The target was a DUF3006 domain-containing protein from Oscillospiraceae.

Target sequence: MTVEEYWSVDRLEGETAVCQDDGGALHLLPLDQLDFVVQESDVLRRTESGWALDPEEKKRRQQRAEALLRRLEGRR

Starting antibody Fv (each chain numbered sequentially; H: marks heavy, L: light, and target residues have no prefix): VH: QVQLVESGGGLIQPGGSLRLSCAVSGFTIRNYLMTWVRQAPGKGLEWVSVIQDEPLREYADSVVGRFTISRDNSKNTLYLQMNSLRAEDTAVYYCASINIAYSDVFGFGYWGQGTLVTVSS VL: DIQMTQSPSTLSASVGDRVTITCRASQSISNELAWYQQKPGKAPKLLIYDASSLRSGVPSRFSGSGSGTEFTLTISSLQPDDFATYYCQQLGYSDPFTFGQGTKVDIK

The predicted pose of the binder on its target:
């Protein structure tokens, strides 16, 4: 139905997750809309019923970031 | 929404020092690579320095030993201490950021509007 | 260190023209290349990352292509808002973040 859409959790403020999309826009996600716990840096994937944790995408993004960081550190 | 505001620029003589600040609102700088990028008048963009929450700090060869990047996560603020300033350091200094915690977008996605540093006798 | 060379340094174009700007890296950078637009007195804006990925909110007339050492930014139909200077940038190879020298797109 839809193209893959991801929001990542920047921080929690009270009962709201402040999320960022890949274009850099911020979104407010009420925690009471979720039936799971979210943490800072979690990646959420859009579903037909709302949002789901996507730990595989989080891991992939972390691995890309680690590769960038290793290149930066390795130049020394 | 998201805002990066540089401050601390000004006119300084060669050999002097300035400290630049970049106050960030809208995102938590702890989760980003934070950078300084400068642009001399009429010239192109030049990367200056990068900091990550772990103790990674890197500097362009033209500034290493003279500039020190730092951050205060509790104030959500990035700093650049510039010592032993030279005329060739004259530029607009921008702060910019890459999200490395949870984004697939590896480019400088957020920029401040810059602060001018003029080094002249 | 990686050299990033853009061509042309300047170009003149009319509204509606197809504009192509090239960026050459002195060694392979895979697809780790970004494109920025900058207008006078303003900060750069990220247009394209990973060589060809369009940032959300950037008009679809912008596109990027290439990998390895040669990359292009294309504006399919130039608009008045597109008169600006464009920079390519490598991310994370040998020297952390090298920019090209810029390409100024002027009105003809």
């Amino acid at each position: 139905m839809t193209v893959e859409e991801y929001w990542s959790v920047d921080r929690l403020e009270g009962e709201t997750a402040v999320c960022q999309d890949d274009g850099g826009a911020l979104h407010l996600l009420p925690l009471d809309q979720l039936d799971f716990v979210v943490q800072e840096s979690d990646v959420l994937r859009r579903t037909e019923s709302g949002w789901a944790l996507d730990p595989e995408e989080k891991k992939r993004r972390q691995q890309r970031a680690e590769a960038l960081l290793r290149r930066l550190e390795g130049r020394r | 929404q998201v805002q990066l505001v540089e401050s601390g620029g000004g006119l300084i003589q060669p050999g002097g020092s300035l400290r630049l600040s970049c106050a960030v609102s809208g995102f938590t700088i702890r989760n980003y690579l934070m950078t300084w990028v400068r642009q001399a008048p009429g010239k192109g963009l030049e990367w200056v320095s990068v900091i990550q929450d772990e103790p990674l700090r890197e500097y362009a060869d033209s500034v290493v030993g003279r500039f020190t990047i730092s951050r205060d996560n509790s104030k959500n603020t990035l700093y650049l201490q510039m010592n032993s300033l030279r005329a060739e350091d004259t530029a607009v200094y921008y702060c910019a950021s890459i999200n490395i915690a949870y984004s697939d977008v590896f480019g400088f996605g957020y920029w401040g509007q810059g602060t001018l540093v003029t080094v002249s006798s | 260190d990686i050299q990033m060379t853009q061509s042309p340094s300047t170009l003149s174009a009319s509204v509606g023209d197809r504009v192509t700007i090239t960026c050459r890296a002195s060694q392979s950078i895979s697809n780790e290349l970004a494109w920025y637009q900058q207008k006078p007195g303003k900060a750069p804006k990220l247009l394209i990352y990973d060589a060809s990925s369009l940032r959300s909110g950037v008009p679809s007339r912008f596109s990027g292509s290439g990998s390895g050492t040669e990359f292009t930014l294309t504006i399919s139909s130039l608009q008045p808002d597109d008169f600006a200077t464009y920079y390519c940038q490598q991310l994370g190879y040998s020297d952390p973040f090298t920019f090209g020298q810029g390409t100024k797109v002027d009105i003809k």

All structures were computer models, and the effects on binding were predicted from those models rather than measured.

## Trial 1: H:R57K and H:N99T

In CDR-H2, H:R57 only grazed R76, while H:N99 in CDR-H3 hydrogen-bonded to Q20. With both mutations, the design was neither a better nor a poorer predicted binder, so the starting design was kept.

H:K57 found no steady partner, the shorter H:T99 hardly reached Q20, and H:I100 lost its packing on L69. The contacts did not explain why these losses were tolerated.

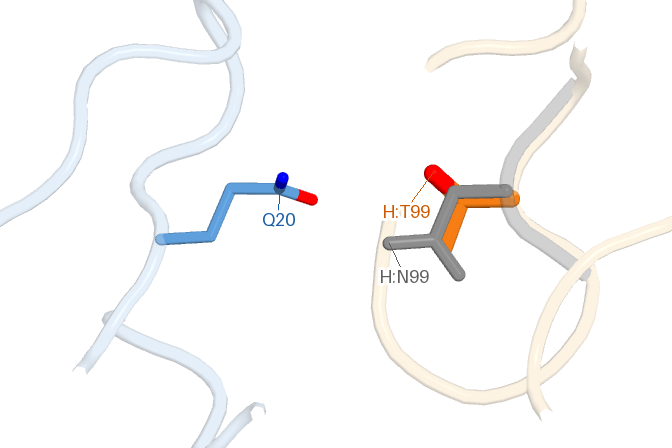
H:N99T beside Q20, with the old side chain in gray, the new one in orange and target residues in blue. In every panel, a dashed line is a polar contact in that particular model; only those that persist from model to model count as bonds in the text.

## Trial 2: H:Y32H and H:Y102T

H:Y32 in CDR-H1 hydrogen-bonded to Q20. H:Y102 in CDR-H3 lay against S8, V9, D10 and S41, with a hydrogen bond to D10 and a backbone hydrogen bond to R61. Replacing both tyrosines gave a better predicted binder, and both mutations were carried forward.

H:H32 only brushed Q20. H:T102 hydrogen-bonded to S8, packed against S8 and S41, and kept the R61 bond. A small hydroxyl side chain may have suited these polar strands better than a bulky ring, though either mutation could have supplied the gain.

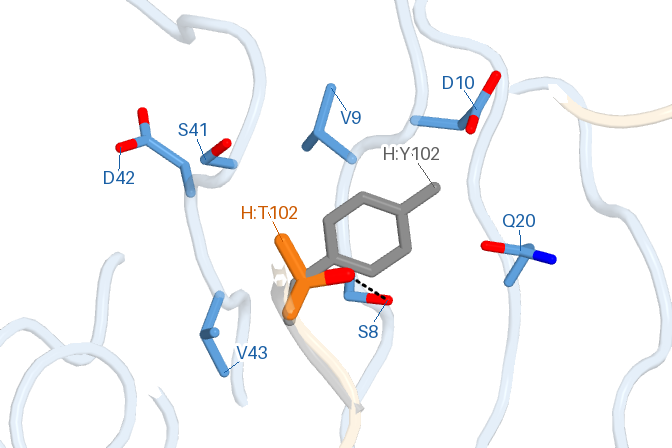
H:Y102T near S8, V9, D10 and S41.

## Trial 3: H:E58Q and L:L91I

In the best design so far, H:E58 in CDR-H2 only skimmed L72, R75 and R76, and L:L91 in CDR-L3 made a backbone hydrogen bond to R71. Predicted binding stayed about level, and neither mutation was adopted.

H:Q58 hydrogen-bonded to the backbone of L72, and L:I91 preserved the R71 bond. Removing a loosely engaged charge and exchanging leucine for its isomer probably changed little that mattered.

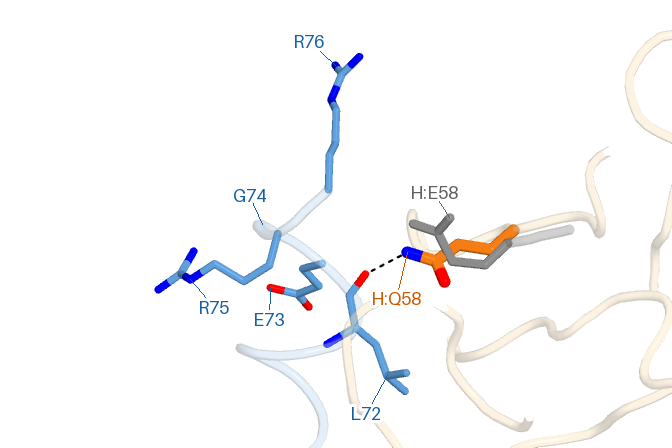
H:E58Q beside the target stretch from L72 to R76.

## Trial 4: H:E58R and L:D50E

These mutations reversed the charge of the loosely engaged H:E58 and lengthened L:D50, the CDR-L2 residue salt-bridged to R64. The result was a comparable predicted binder and was not kept.

H:R58 hydrogen-bonded to the backbones of L72 and E73 and rested on E73. L:E50 retained the salt bridge, while L:P96 lost its packing on L72. The new bonds may have offset that loss, and either acid appeared able to reach R64.

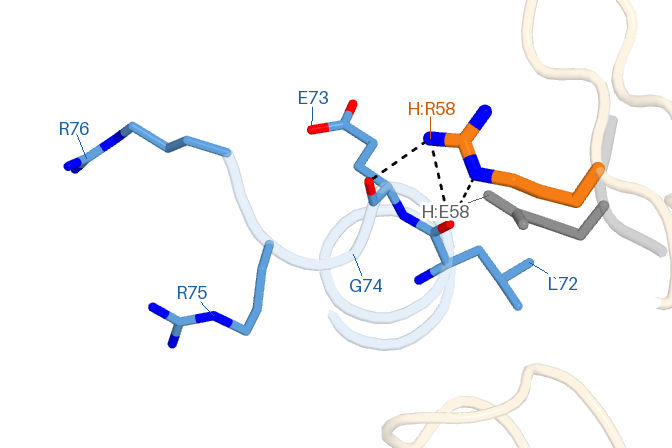
H:E58R with L72, E73, R75 and R76.

## Trial 5: H:I100L and H:A101L

Within CDR-H3, H:I100 packed against L69, and H:A101 made only glancing contact with S41 and Q62. The double leucine variant was a better predicted binder and became the best design so far.

H:L100 now sat on A65, while H:L101 packed against S41 and made a backbone hydrogen bond to S8. H:T102 gave up its hold on those serines, but H:I98 gained packing on L68, H:S103 a backbone bond to D22, and H:N31 a hydrogen bond to D10. The leucines seemed to have reseated the loop between the target's helix and strands, with benefits beyond their own contacts.

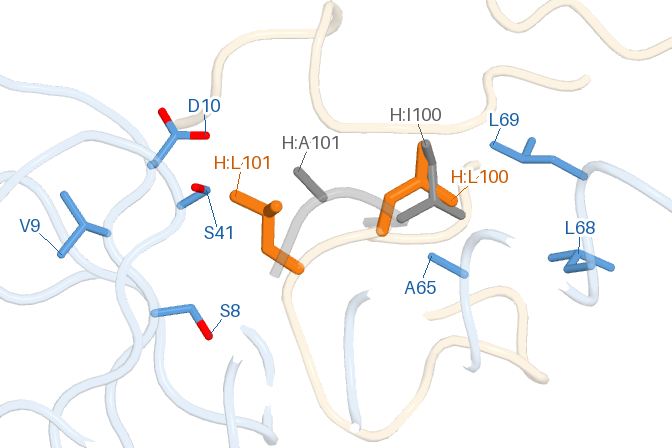
H:I100L and H:A101L among S8, S41, A65, L68 and L69.

## Trial 6: H:T28H and H:Q52F

H:T28 in CDR-H1 held D10 through backbone and side-chain hydrogen bonds, and H:Q52 in CDR-H2 leaned on L69. This pair made a poorer predicted binder and was dropped.

H:F52 still packed against L69, but H:H28 lay on R11 without bonding to D10, and H:N31 lost its D10 bonds too. Disruption of this polar network was a plausible cause, since a short hydroxyl group is well suited to donating a hydrogen bond to a nearby carboxylate.

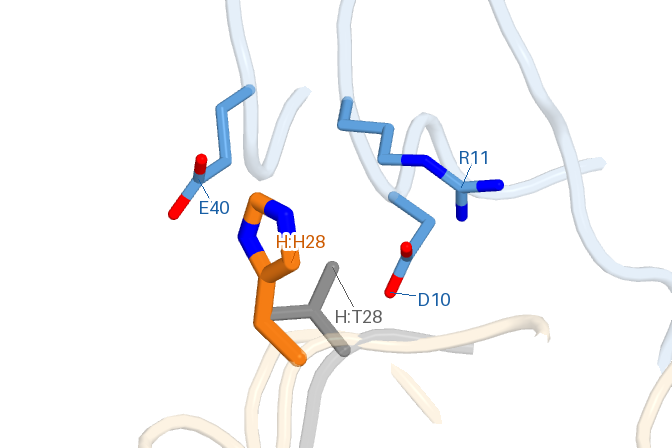
H:T28H near D10, R11 and E40.

## Trial 7: L:L91R and L:S94R

In CDR-L3, L:L91 now only brushed L68 and R71, and L:S94 made a backbone hydrogen bond to R75. The variant with both arginines was a poorer predicted binder, so it was set aside.

Neither arginine made more than slight contact. The R75 bond disappeared, as did the H:N31 bonds to D10 and the packing of H:L33 on L72. Positive charge facing R71 and R75 was probably unfavorable.

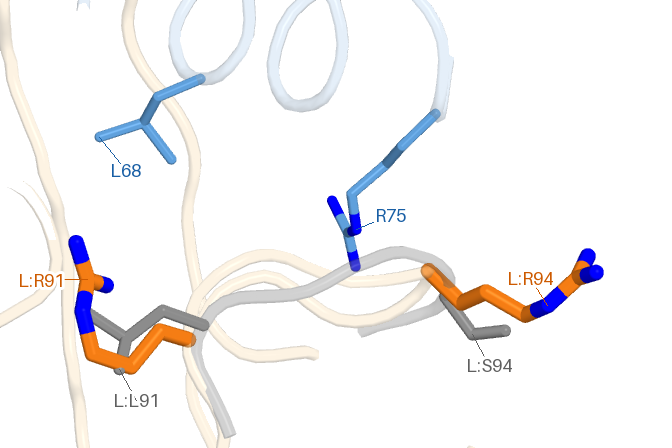
L:L91R and L:S94R with L68 and R75.

## Trial 8: H:L33H and L:D50N

H:L33 in CDR-H1 nestled against L68, L69 and L72, while L:D50 formed its salt bridge with R64. These mutations produced a much poorer predicted binder and were discarded.

H:H33 kept only L69, and L:N50 had no lasting contact. A polar ring was likely a poor match for the leucine patch, and a neutral amide could not replace the charge pair. Their separate costs remained unknown.

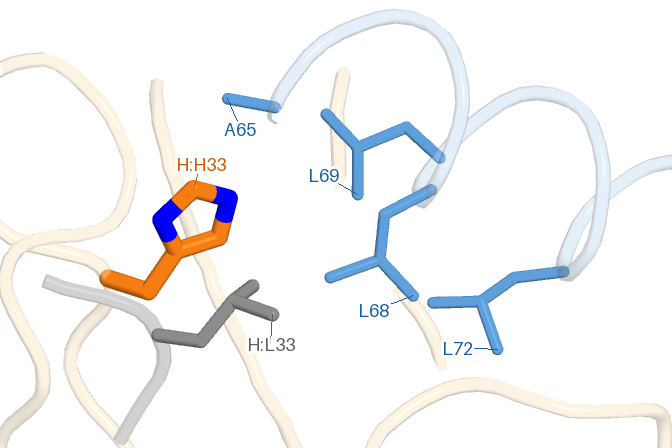
H:L33H facing A65, L68, L69 and L72.

## Trial 9: H:T102I and H:F106Y

By now H:T102 only skirted S8, D21, D22 and R61. Further along CDR-H3, H:F106 packed against R64, L68 and R71. The design came out a far poorer predicted binder, and neither change was retained.

H:I102 packed against S8, D10 and S41, with backbone bonds to S8 and R61. H:Y106 lost R71 but hydrogen-bonded to the backbone of A65, and H:N31 lost a bond to D10. The many new contacts did not explain the drop, although a hydrophobic group against D10 or a hydroxyl buried on the helix might have been costly.

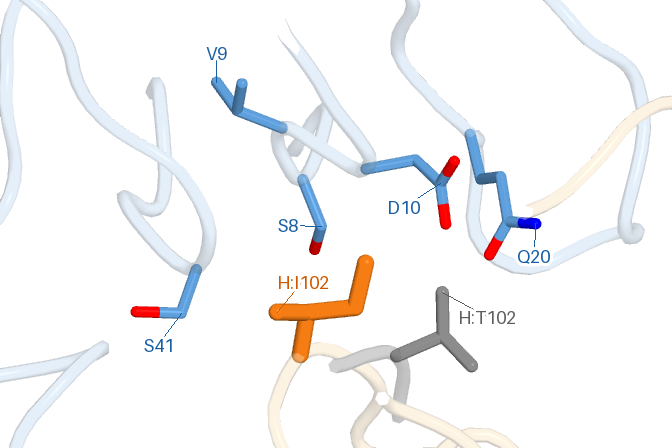
H:T102I near S8, D10 and S41, with the old binder superimposed on the new pose.

## Trial 10: H:L101V and L:P96L

H:L101 packed against S41 and bonded to S8 through the backbone, while L:P96 in CDR-L3 rested on L72 and R75. A poorer predicted binder resulted, leaving the best design so far unchanged.

H:V101 kept S41 but lost the S8 bond, and L:L96 touched the same residues as the proline. H:L33 lost contact with L72. Branching close to the backbone at H:101, or losing proline's rigidity, may have altered how the loops sat.

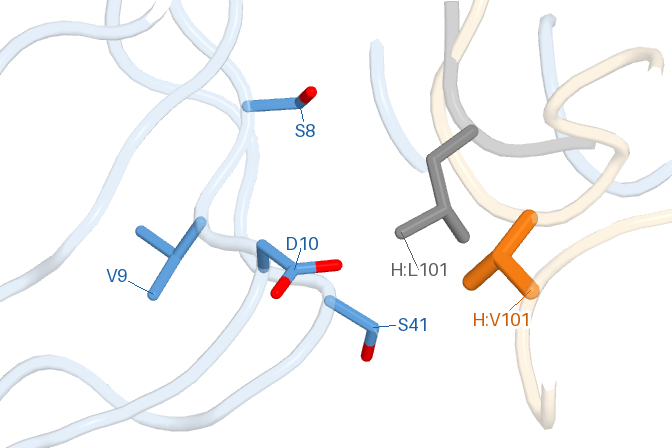
H:L101V beside S8, V9, D10 and S41.

## Trial 11: L:L91I and L:S94V

L:L91 lay at the fringe of L68 and R71, and L:S94 had its backbone hydrogen bond to R75. Together the mutations yielded a better predicted binder, and both were carried forward.

L:I91 scarcely touched L68, and L:V94 had no stable target contact, so the contacts did not account for the gain. The branched side chains may have steadied CDR-L3. L:L91I had accompanied no change in trial 3, but with a different partner and background, so the valine could not be given sole credit.

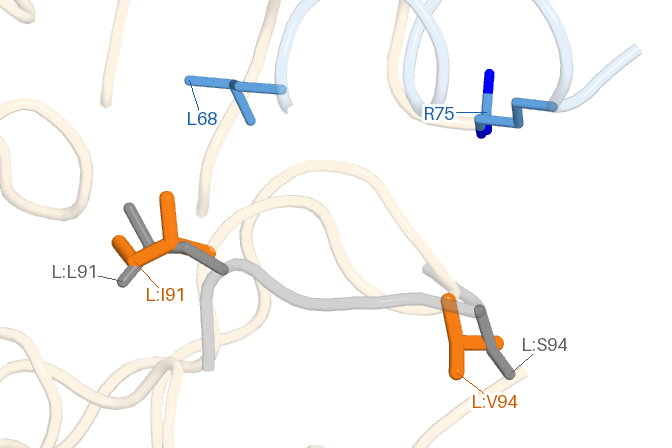
L:L91I and L:S94V near L68 and R75.

## Trial 12: H:L56Y and H:N99D

H:L56 in CDR-H2 packed against L72 and E73, and H:N99 hydrogen-bonded to Q20. Compared with the best design so far, this was a poorer predicted binder and went no further.

H:Y56 kept the same partners, but H:D99 hardly touched Q20, and CDR-H3 lost packing on L68 and backbone bonds to S8 and D22. Threonine had also given up the Q20 bond in trial 1 without penalty, so the added charge or the bulkier tyrosine seemed a likelier cause than that loss alone.

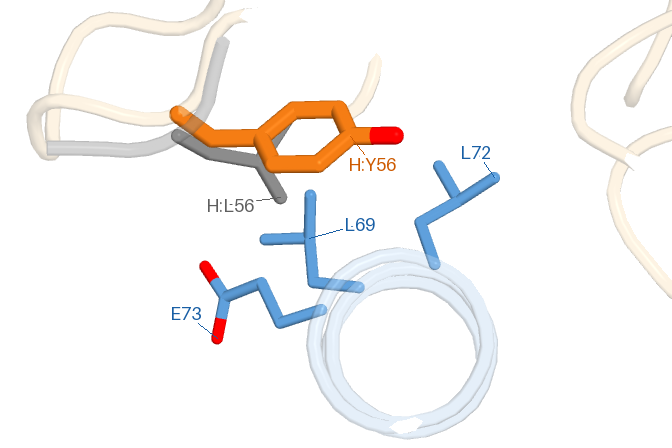
H:L56Y against L69, L72 and E73.

## Trial 13: H:D104N and L:Y93D

H:D104 in CDR-H3 only grazed D22, whereas L:Y93 in CDR-L3 packed against R71. The outcome was a much poorer predicted binder, which was not kept.

H:N104 hydrogen-bonded to the backbone of D22, but H:L101 and H:S103 lost their backbone bonds to S8 and D22. L:D93 formed no salt bridge and scarcely met R71. An aromatic face may have served this arginine better than a short acid, though the CDR-H3 rearrangement could also have mattered.

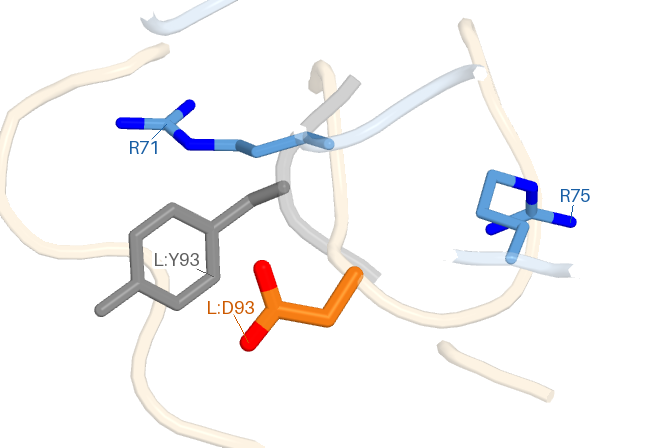
L:Y93D with R71 and R75.

## Trial 14: H:L101W and L:R55H

H:L101 engaged S8 and S41, and L:R55 in CDR-L2 lay against G23. The mutated design proved a far poorer predicted binder and was abandoned.

L:H55 still touched G23, but H:W101 left both serines and only brushed R61. The H:E58 salt bridge with R76 and the H:I98 packing on L68 also vanished. Tryptophan was probably too large for the space that leucine had occupied.

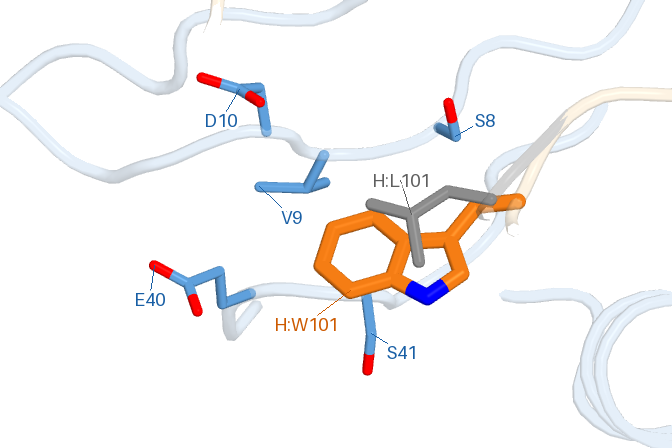
H:L101W near S8, D10, E40 and S41.

## Trial 15: H:L101G and H:S103G

Alongside the H:L101 contacts with S8 and S41, H:S103 packed against and hydrogen-bonded to D22, with backbone bonds to D22 and R64. With glycine at both positions, the design was a much poorer predicted binder and was rejected.

Both glycines made only faint contact. Removing the side chains probably cost packing and hydrogen bonding directly, and may have left the loop too flexible to hold its backbone bonds.

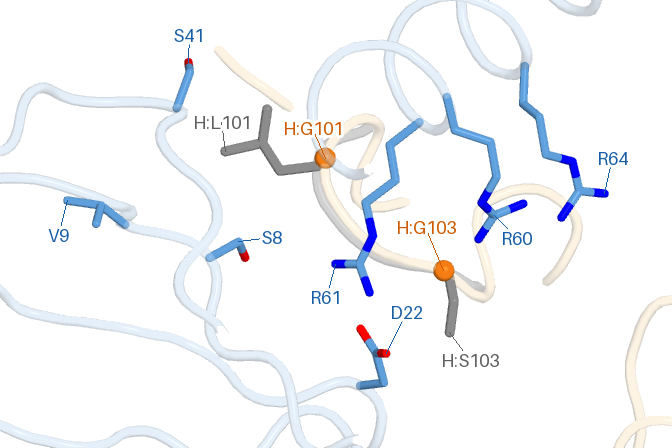
H:L101G and H:S103G among S8, D22, S41, R61 and R64.

## Trial 16: H:E58Q and H:T102K

H:E58 now formed salt bridges with R75 and R76, while H:T102 lightly touched S8, Q20, D21, D22 and R61. This combination was a far poorer predicted binder and was not adopted.

H:Q58 traded the salt bridges for a hydrogen bond to the backbone of L72. H:K102 packed against S8 and S41 and made a backbone bond to R61, while H:N31 lost its D10 bonds. Lysine near R61 may have been unfavorable. H:E58Q had been tolerated in trial 3, but there it had no salt bridges to break, so it could have contributed here.

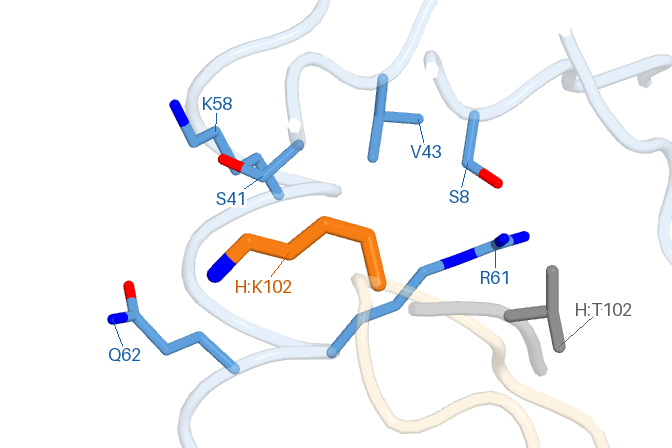
H:T102K near S8, S41, K58 and R61, with the old binder superimposed on the new pose.

## The final design and what the target favored

The best design overall came from trial 11 and carried H:Y32H, H:I100L, H:A101L, H:Y102T, L:L91I and L:S94V. It was a far better predicted binder than the start, with a confidently modelled interface.

Final sequence: VH: QVQLVESGGGLIQPGGSLRLSCAVSGFTIRNHLMTWVRQAPGKGLEWVSVIQDEPLREYADSVVGRFTISRDNSKNTLYLQMNSLRAEDTAVYYCASINLLTSDVFGFGYWGQGTLVTVSS VL: DIQMTQSPSTLSASVGDRVTITCRASQSISNELAWYQQKPGKAPKLLIYDASSLRSGVPSRFSGSGSGTEFTLTISSLQPDDFATYYCQQIGYVDPFTFGQGTKVDIK

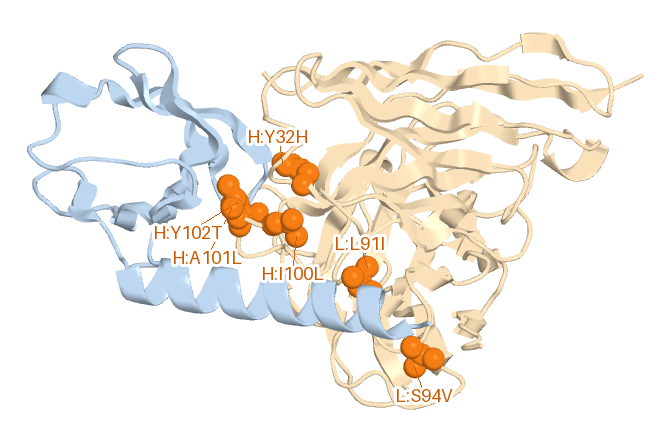
The final complex, with the target in pale blue, the binder in pale orange and side chains that differ from the start as orange spheres.

Because mutations came in pairs, preferences at single positions remained inferences. The predictions favored hydrophobic side chains at H:L33, H:L56, H:I98, H:L100, H:F106, L:P96 and L:F97, covering the helical surface formed by A65, L68, L69 and L72. The surrounding arginines were met by acids: L:D50 for R64, L:E32 for R71, and H:E58 for R75 and R76. The aromatic L:Y93 also lay against R71.

Across the strands and loops, the predictions favored small polar residues, with H:T28 and H:N31 bonding to D10 and H:S103 to D22. Most poorer designs lost an H:N31 bond to D10. Leucine at H:101, against S41, fared better than the variants carrying alanine, glycine, valine or tryptophan, and threonine appeared in the best designs at H:102.

The predictions argued against positive charge facing the arginines, polar groups on the leucine patch, larger side chains at H:102 and glycines in the middle of CDR-H3. Added contacts alone did not reliably make a better predicted binder.